The surface this binder covers has two parts: one face of a helix near the target's N-terminus, and a C-terminal stretch that runs from the end of another helix through a strand into the tail. The target is a nucleotidyltransferase domain-containing protein from the Bacillus cereus group, possibly just one domain of it, and the binder is an antibody Fv. Every structure and every effect on binding described here comes from computation, and none from experiment.

Target sequence: MNEKAQKELHTLVKQITNTNQEVVKVILFGSYAYGSPNEDSDFDLCVLVNDTVENVREIRKQIHLSVYEIMETPIDLMVYQVSKFKARASNVVTLEYKIDKEGVVLHGEQ

Starting design: VH: EVQLVESGGGLVQPGGSLRLSCAASGFTDEFYAEHWVRQAPGKGLEWVAAILIVSDETYYADSVKGRFTISADTSKNTAYLQMNSLRAEDTAVYYCSRGNLLTGTFVWGQGTLVTVSS VL: DIQMTQSPSSLSASVGDRVTITCRASQDIVYRLAWYQQKPGKAPKLLIYSATTLQSGVPSRFSGSRSGTDFTLTISSLQPEDFATYYCQQYYSTRLTFGQGTKVEIK

Modelled complex:
Amino acid sequence: MNEKAQKELHTLVKQITNTNQEVVKVILFGSYAYGSPNEDSDFDLCVLVNDTVENVREIRKQIHLSVYEIMETPIDLMVYQVSKFKARASNVVTLEYKIDKEGVVLHGEQ
Amino acid sequence: EVQLVESGGGLVQPGGSLRLSCAASGFTDEFYAEHWVRQAPGKGLEWVAAILIVSDETYYADSVKGRFTISADTSKNTAYLQMNSLRAEDTAVYYCSRGNLLTGTFVWGQGTLVTVSS
Amino acid sequence: DIQMTQSPSSLSASVGDRVTITCRASQDIVYRLAWYQQKPGKAPKLLIYSATTLQSGVPSRFSGSRSGTDFTLTISSLQPEDFATYYCQQYYSTRLTFGQGTKVEIK
């Protein structure tokens, strides 16, 4: 990942975590984490929120709105309560399993 | 090109305090952790503390929790280890190490010696 | 914490020997393992990261491999400058842990 992409991603993660206090973890997955990204590659982000959040769709919308004007690279965003993510990630055939095992944690404890 | 330089080590009595510094230069990475790792004379490597730069989250080994505090000043490219209530078993060479979260590579400083003795 | 069990704790070898050092992780760490060489009075030197990737400037006689949670450092033909202590390190967790070390001594 080049320096410009790293700075863009840093700004993005800060915006997400500063405007959404229920976020406990941000995980980078996809080509930027374990593939070979190109100029058309999206930032693939998995965001985990406190289990007390009732409406993850609303949090997802708020994140998209908060980053709309600062994005140069397209974002593919997945949002889960922590417990729901862990349940899905326990099944080895899921994308969540791969994210949990091979993703790069950008915010929160690995 | 990239470099980490530790400073602040020395001789201190039990119960005393020291502050170690880790000055970084030549780095362009945005996603990294600063670590302190120590090595007692004739012993292996022991992780002490870490700070995740993006989130400012801190982590400590049980042996130092409550006595040591890691911090960073990104405007000065410097990390710190405040060591309080020092004990003889804290005697070691203290290394700082920067781990790049994206590449998995680590850069190490040369170490600074801390001797805790009456 | 993730425990790294490194073996042997020491070995004696001659120049030209093939040397193998192993580390076992107490849980799945994927490929997030590094190998270091350390000589007396010096900082650890990174040899291998991501389990198998050779650091720039490290001789090709060093190689790493992974099988599940078992990791191996191999020196294919030991040289005089390779007599040192070797450590594995997991970095899957922010709480880094190291193997106990393997001292490679001249026979």

Numbering is sequential along each chain. Binder residues are marked HC for the heavy chain or LC for the light, and unmarked residues belong to the target. At the start, HC loops cover the helix from Q6 to K14 and reach across to L106 through E109. LC loops meet D100 through G103 and the tail, where LC R95 forms a salt bridge with E109. Each candidate is made from, and compared with, the best design so far, called the reference.

LC T94, in CDR-L3, only grazes Q110. Does LC T94E reduce binding to the target?

Result: Yes, it is predicted to reduce it sharply. The candidate cannot be placed reliably on the target. A plausible reason is repulsion, since the glutamate brings negative charge toward a tail that already carries E109.

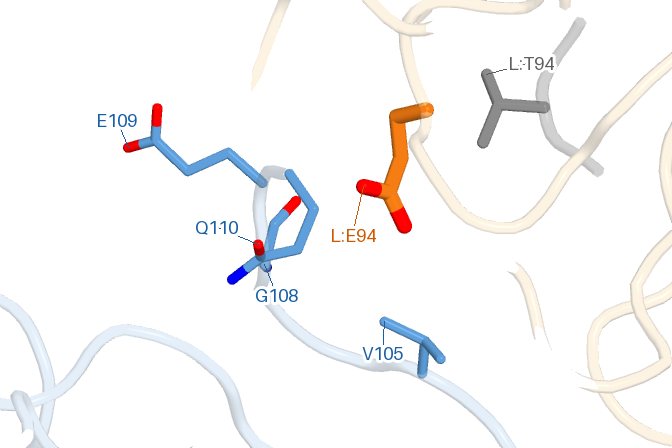
LC T94E near target V105, G108, E109 and Q110, with the old side chain in gray, the new one in orange and target residues in blue. The close-ups each come from a single predicted structure, whose polar contacts are dashed; a bond that most other predictions lack is treated as absent in the text.

HC F31, in CDR-H1, rests against L9, H10, V13 and L106. How would you describe the impact of HC F31N on binding?

Result: Strongly negative, most likely. The model finds no convincing arrangement of the complex. This patch is largely hydrophobic, and a polar amide probably gives up its water there for little in return.

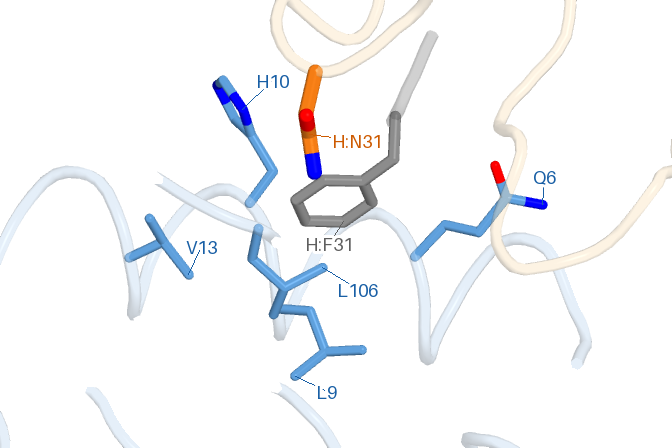
HC F31N with target Q6, L9, H10, V13 and L106.

LC Y92, in CDR-L3, hydrogen-bonds to the backbone of D100, while its own backbone bonds to Q110. If we make LC Y92L, do we lose affinity?

Result: Yes, predicted affinity falls steeply, and the binding geometry becomes uncertain. Leucine has no hydroxyl to offer D100, which may explain the loss.

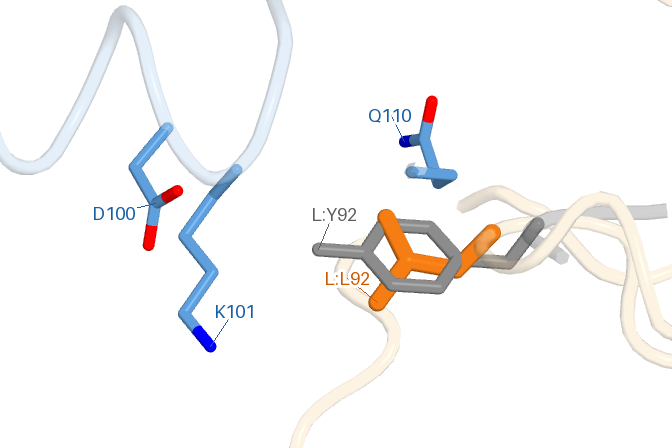
LC Y92L with target D100, K101 and Q110.

HC F31 sits on its hydrophobic patch, and HC L101, in CDR-H3, lightly brushes V104 and V105. If you tried HC F31V + L101A, what outcome for binding would you anticipate?

Result: A large predicted decline, with no dependable complex to inspect. Both mutations remove nonpolar bulk, but this candidate alone cannot tell us which matters.

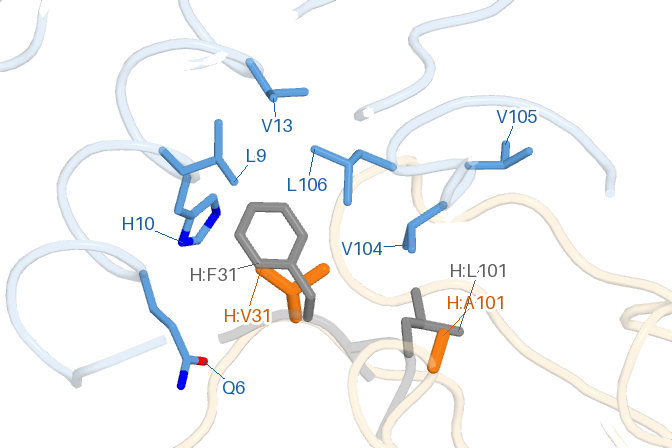
HC F31V + L101A laid onto the reference pose, with target Q6, L9, H10, V13, V104, V105 and L106.

LC Y31, in CDR-L1, makes only glancing contact with Y34 and E102. Does LC Y31M make the binder stick better to the target?

Result: No, predicted binding stays roughly where it was, and we keep the reference. The methionine finds no lasting partner. Elsewhere, HC E30 stops leaning on H10, HC F31 leaves V13, and the LC Y92 backbone loses its bond to Q110. The tyrosine seems to contribute little at this edge.

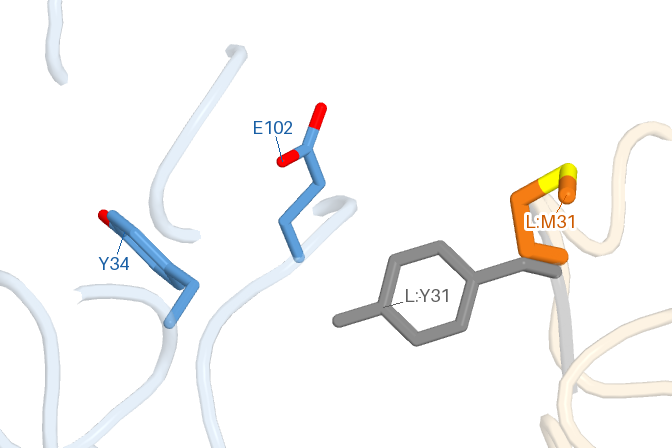
LC Y31M with target Y34 and E102.

HC A33, in CDR-H1, has no consistent contact with the target. Does HC A33D reduce binding?

Result: Yes, heavily, according to the prediction, which no longer settles on a binding mode. Target contacts do not explain this. A charge next to HC E34 might disturb the loop itself.

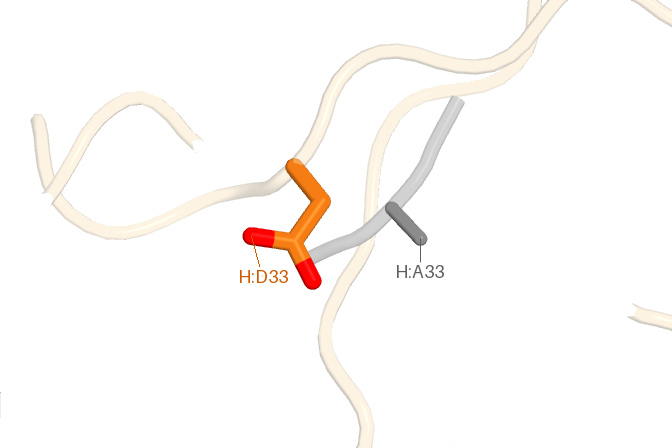
HC A33D, with no target residue close enough to be drawn.

LC V30, in CDR-L1, lies against K101 and E102. How would you describe the impact of LC V30D?

Result: Very negative, most likely, and the modelled placement is unreliable. Aspartate could in principle pair with K101, but it also approaches E102 and removes a nonpolar surface that probably suits the carbon stems of both side chains.

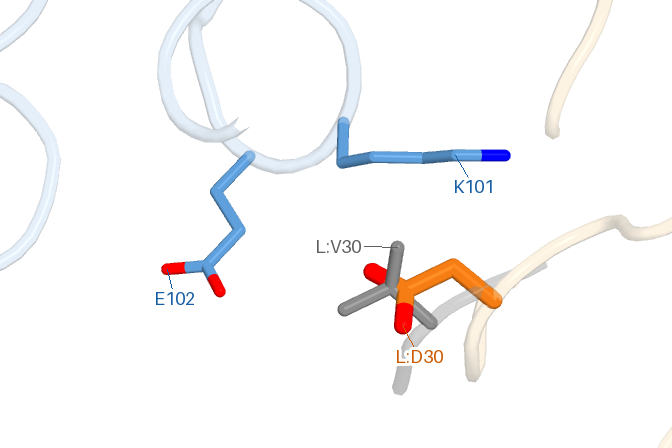
LC V30D with target K101 and E102.

Return to LC Y92 and its hydrogen bonds to D100 and Q110. If we make LC Y92K, do we lose affinity?

Result: Yes, computed affinity drops a long way, leaving no trustworthy pose. Lysine can donate hydrogen bonds, but it is flexible and would sit near K101. Together with the leucine result, this suggests the site wants a hydroxyl held out on a rigid ring.

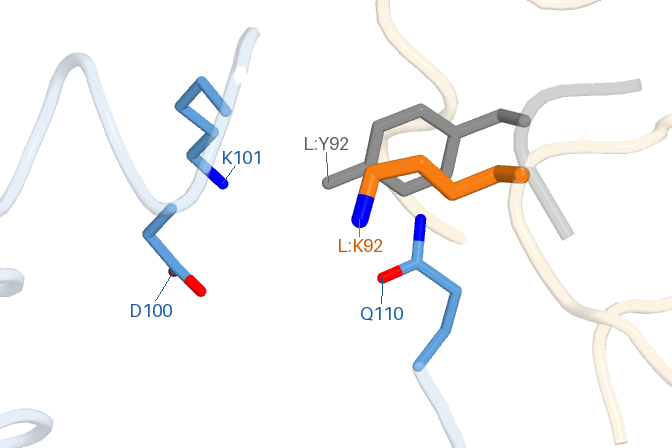
LC Y92K with target D100, K101 and Q110.

In CDR-L1, LC D28 just reaches K101, and LC R32 hydrogen-bonds to the backbone of E102 and G103. What would you anticipate from LC D28S + R32K?

Result: A steep decline in predicted binding, without a well-defined complex. Lysine keeps the charge but lacks arginine's broad guanidinium group for bridging carbonyls, and serine gives up an attraction to K101. Either could be responsible.

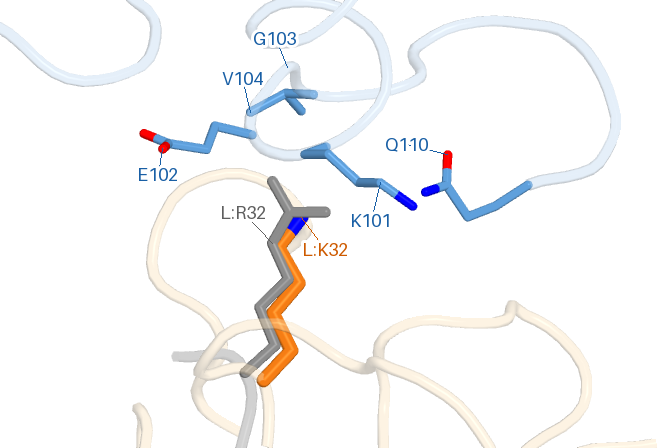
LC R32K with target K101, E102, G103, V104 and Q110.

HC L52, in CDR-H2, skims G108, while LC Y92 links D100 and Q110. Does HC L52I + LC Y92K make the binder stick better?

Result: No, it makes predicted binding much worse, and the docking is again doubtful. LC Y92K does that by itself, so we learn only that the isoleucine fails to rescue it.

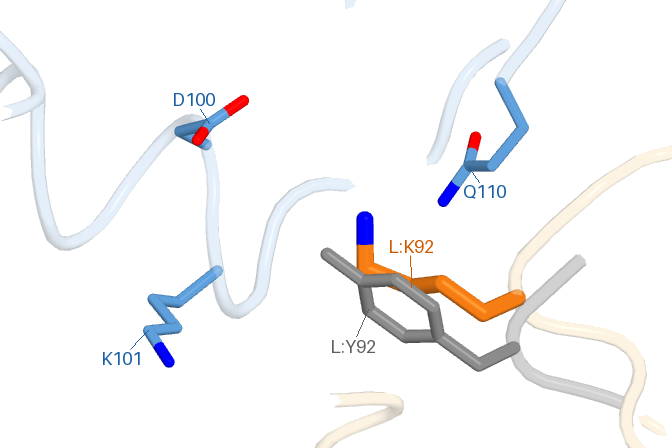
LC Y92K with target D100, K101 and Q110.

HC T28, in CDR-H1, is in marginal contact with E3 and Q6, and HC S55, in CDR-H2, nestles against H107. Does HC T28D + S55K reduce binding?

Result: Yes, the predicted reduction is large, and no credible pose emerges. The aspartate may repel E3, or the long lysine may crowd the strand around H107. The pair does not separate these possibilities.

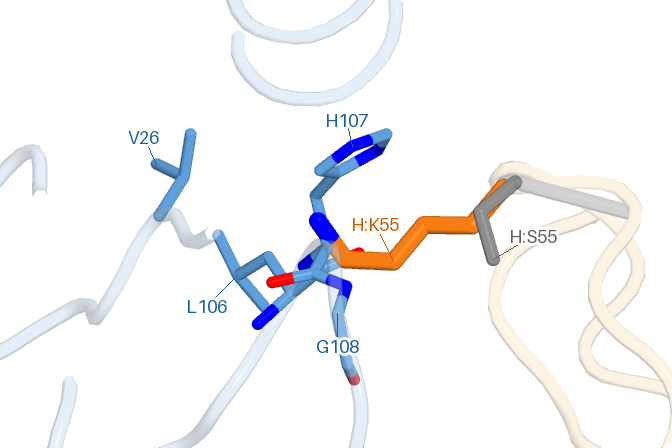
HC S55K, with the candidate laid onto the reference pose, beside target V26, L106, H107 and G108.

HC E30, in CDR-H1, lies along Q6, K7 and H10, hydrogen-bonding to H10 and, through its backbone, to Q6. LC R32 holds the backbone of E102 and G103. How would you describe the impact of HC E30Y + LC R32L?

Result: Negative, most likely, with the complex left unresolved. Leucine cannot replace the arginine's hydrogen bonds, and tyrosine removes an acid from beside K7, so both mutations are suspects.

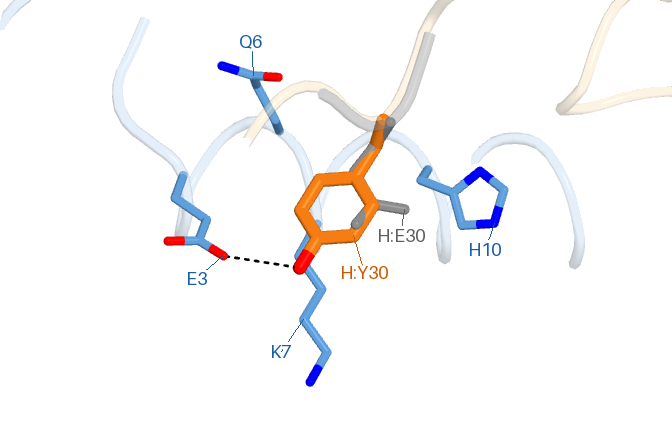
HC E30Y with target E3, Q6, K7 and H10.

Consider HC F31 again, its ring against L9, H10, V13 and L106. If we make HC F31V alone, do we lose affinity?

Result: No, we are predicted to gain it, and this candidate becomes the reference. The valine touches Q6, while HC V54 takes up contact with V13. New backbone hydrogen bonds run from HC E30 to H10 and from HC I53 to K14. Some packing is lost, namely HC E30 on H10, HC V54 on K14 and HC E57 on G108.

A smaller side chain that stays nonpolar, unlike asparagine, may let CDR-H2 settle onto the helix. This result also implicates HC L101A in the earlier paired decline, even though that leucine's contacts look so light.

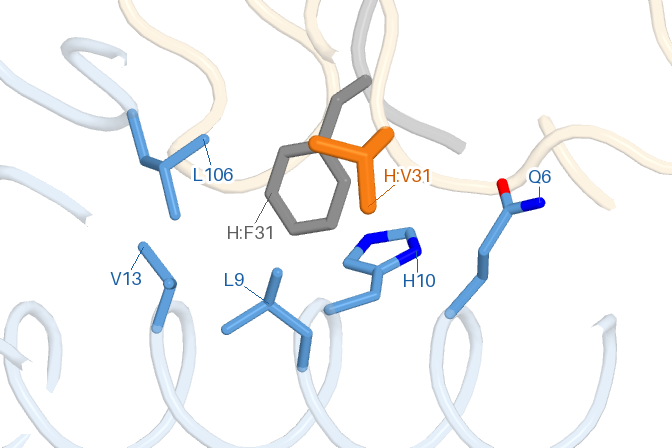
HC F31V with target Q6, L9, H10, V13 and L106.

In the new reference, HC E57, in CDR-H2, leans on H107 and hydrogen-bonds to the backbone of G108. If you tried HC E57D, what would you anticipate?

Result: A large predicted improvement, so the reference now carries HC F31V + E57D. Aspartate keeps both interactions and adds a hydrogen bond to H107. HC S55 now bonds to the L106 backbone, and the HC I53 backbone to H10, although HC E30 loses its backbone bond to H10 and HC L102 leaves Q6. The same charge on a shorter arm probably lets the loop fit more closely along the strand.

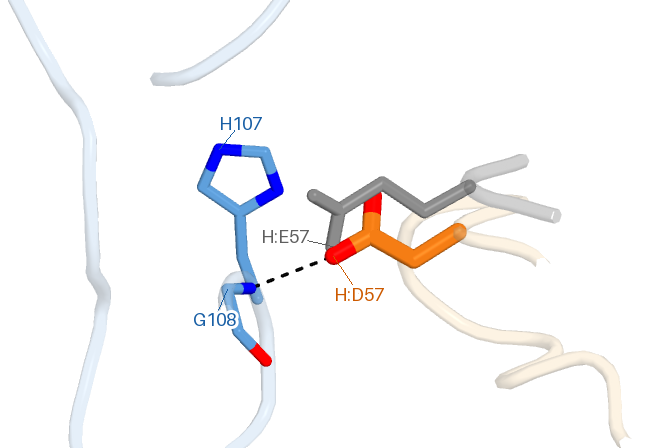
HC E57D with target H107 and G108.

Next door, HC T58 has no persistent contact with the target. Does HC T58I make the binder stick better?

Result: No, computed binding is about the same, and the mutation is not carried forward. Isoleucine does not engage the target either. HC D56 gains packing against K14 and HC L102 against Q6, with no evident benefit.

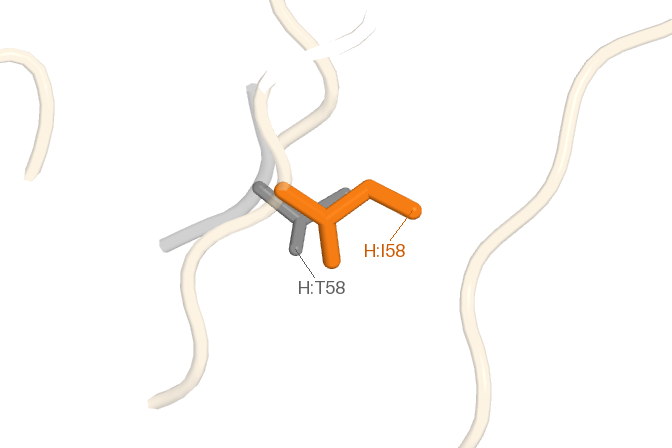
HC T58I, with no target residue near enough to show.

Neither HC A33 nor HC E34, both in CDR-H1, keeps any hold on the target. Does HC A33T + E34M reduce binding?

Result: No, it is predicted to increase it, and both mutations join the reference. Neither new residue makes steady contact. HC L102 returns to Q6, while HC E30 loses its hydrogen bond to H10 and sits close to the like-charged E3, so the contacts hardly explain the gain. Less negative charge here may support the loops, which would fit the HC A33D result, but we cannot credit either mutation alone.

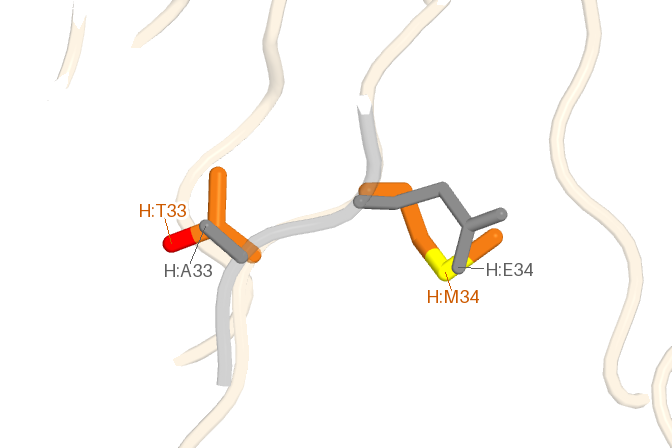
HC A33T + E34M, with no target residue within drawing range.

HC V54, in CDR-H2, now fits against H10, V13 and L106, and HC D56 forms a salt bridge with K14. How would you describe the impact of HC V54D + D56G?

Result: Severely negative, most likely, and the model loses its clear view of the complex. The pair puts a charge on a hydrophobic patch and removes the partner of K14, and either change could be costly.

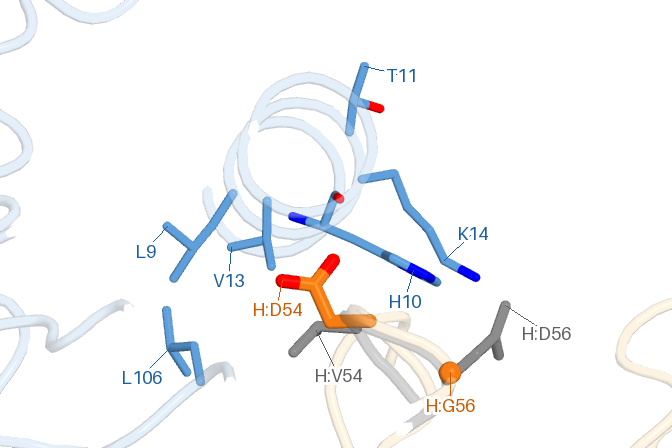
HC V54D + D56G laid onto the reference pose, with target L9, H10, T11, V13, K14 and L106.

HC V54 occupies that same patch, while HC Y59, also in CDR-H2, hydrogen-bonds to the G108 backbone and rests against E109. If we make HC V54Q + Y59R, do we lose affinity?

Result: Yes, predicted affinity falls greatly, with no secure placement. Arginine might pair with E109, but it sacrifices the tyrosine's ring and hydroxyl. Both polar replacements of HC V54 accompany large declines, which suggests a nonpolar preference, though neither is tested alone.

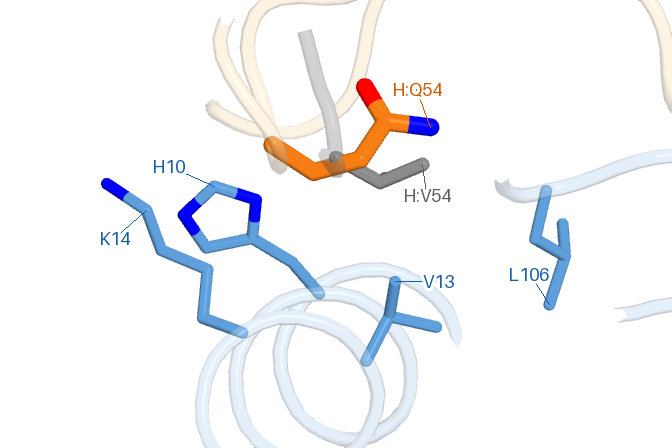
HC V54Q with target H10, V13, K14 and L106.

The best design overall therefore carries HC F31V + A33T + E34M + E57D, with LC unchanged. It is predicted to bind far better than the start, and its interface is modelled with confidence.

Final design: VH: EVQLVESGGGLVQPGGSLRLSCAASGFTDEVYTMHWVRQAPGKGLEWVAAILIVSDDTYYADSVKGRFTISADTSKNTAYLQMNSLRAEDTAVYYCSRGNLLTGTFVWGQGTLVTVSS VL: DIQMTQSPSSLSASVGDRVTITCRASQDIVYRLAWYQQKPGKAPKLLIYSATTLQSGVPSRFSGSRSGTDFTLTISSLQPEDFATYYCQQYYSTRLTFGQGTKVEIK

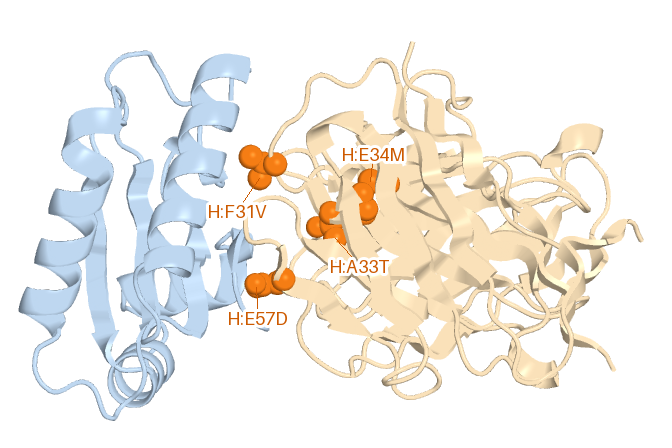
The whole final complex, with the target in pale blue, the binder in pale orange and the side chains that differ from the start as orange spheres.

So what does this target want from a binder? On the helix, the predictions favor compact nonpolar side chains, with valine at HC 31 beside Q6 and, less certainly, at HC 54 against H10, V13 and L106. Along the strand and tail, they favor a short acid at HC 57 that bonds to both H107 and the G108 backbone. The best model also has HC S55 and HC Y59 bonding to target backbone, and salt bridges from HC D56 to K14, LC D28 to K101 and LC R95 to E109, though none of these is tested singly.

On the LC side, the predictions favor tyrosine at LC 92 for D100 and Q110 and valine at LC 30 against K101. Paired mutations hint that LC R32 should stay on the backbone of E102 and G103. Behind the main contacts, they favor keeping HC L101 and taking HC T33 and HC M34 together, while LC 31 and HC 58 tolerate the substitutions tried. They count against a polar amide at HC 31, leucine or lysine at LC 92, and new acids at LC 30, LC 94 or HC 33.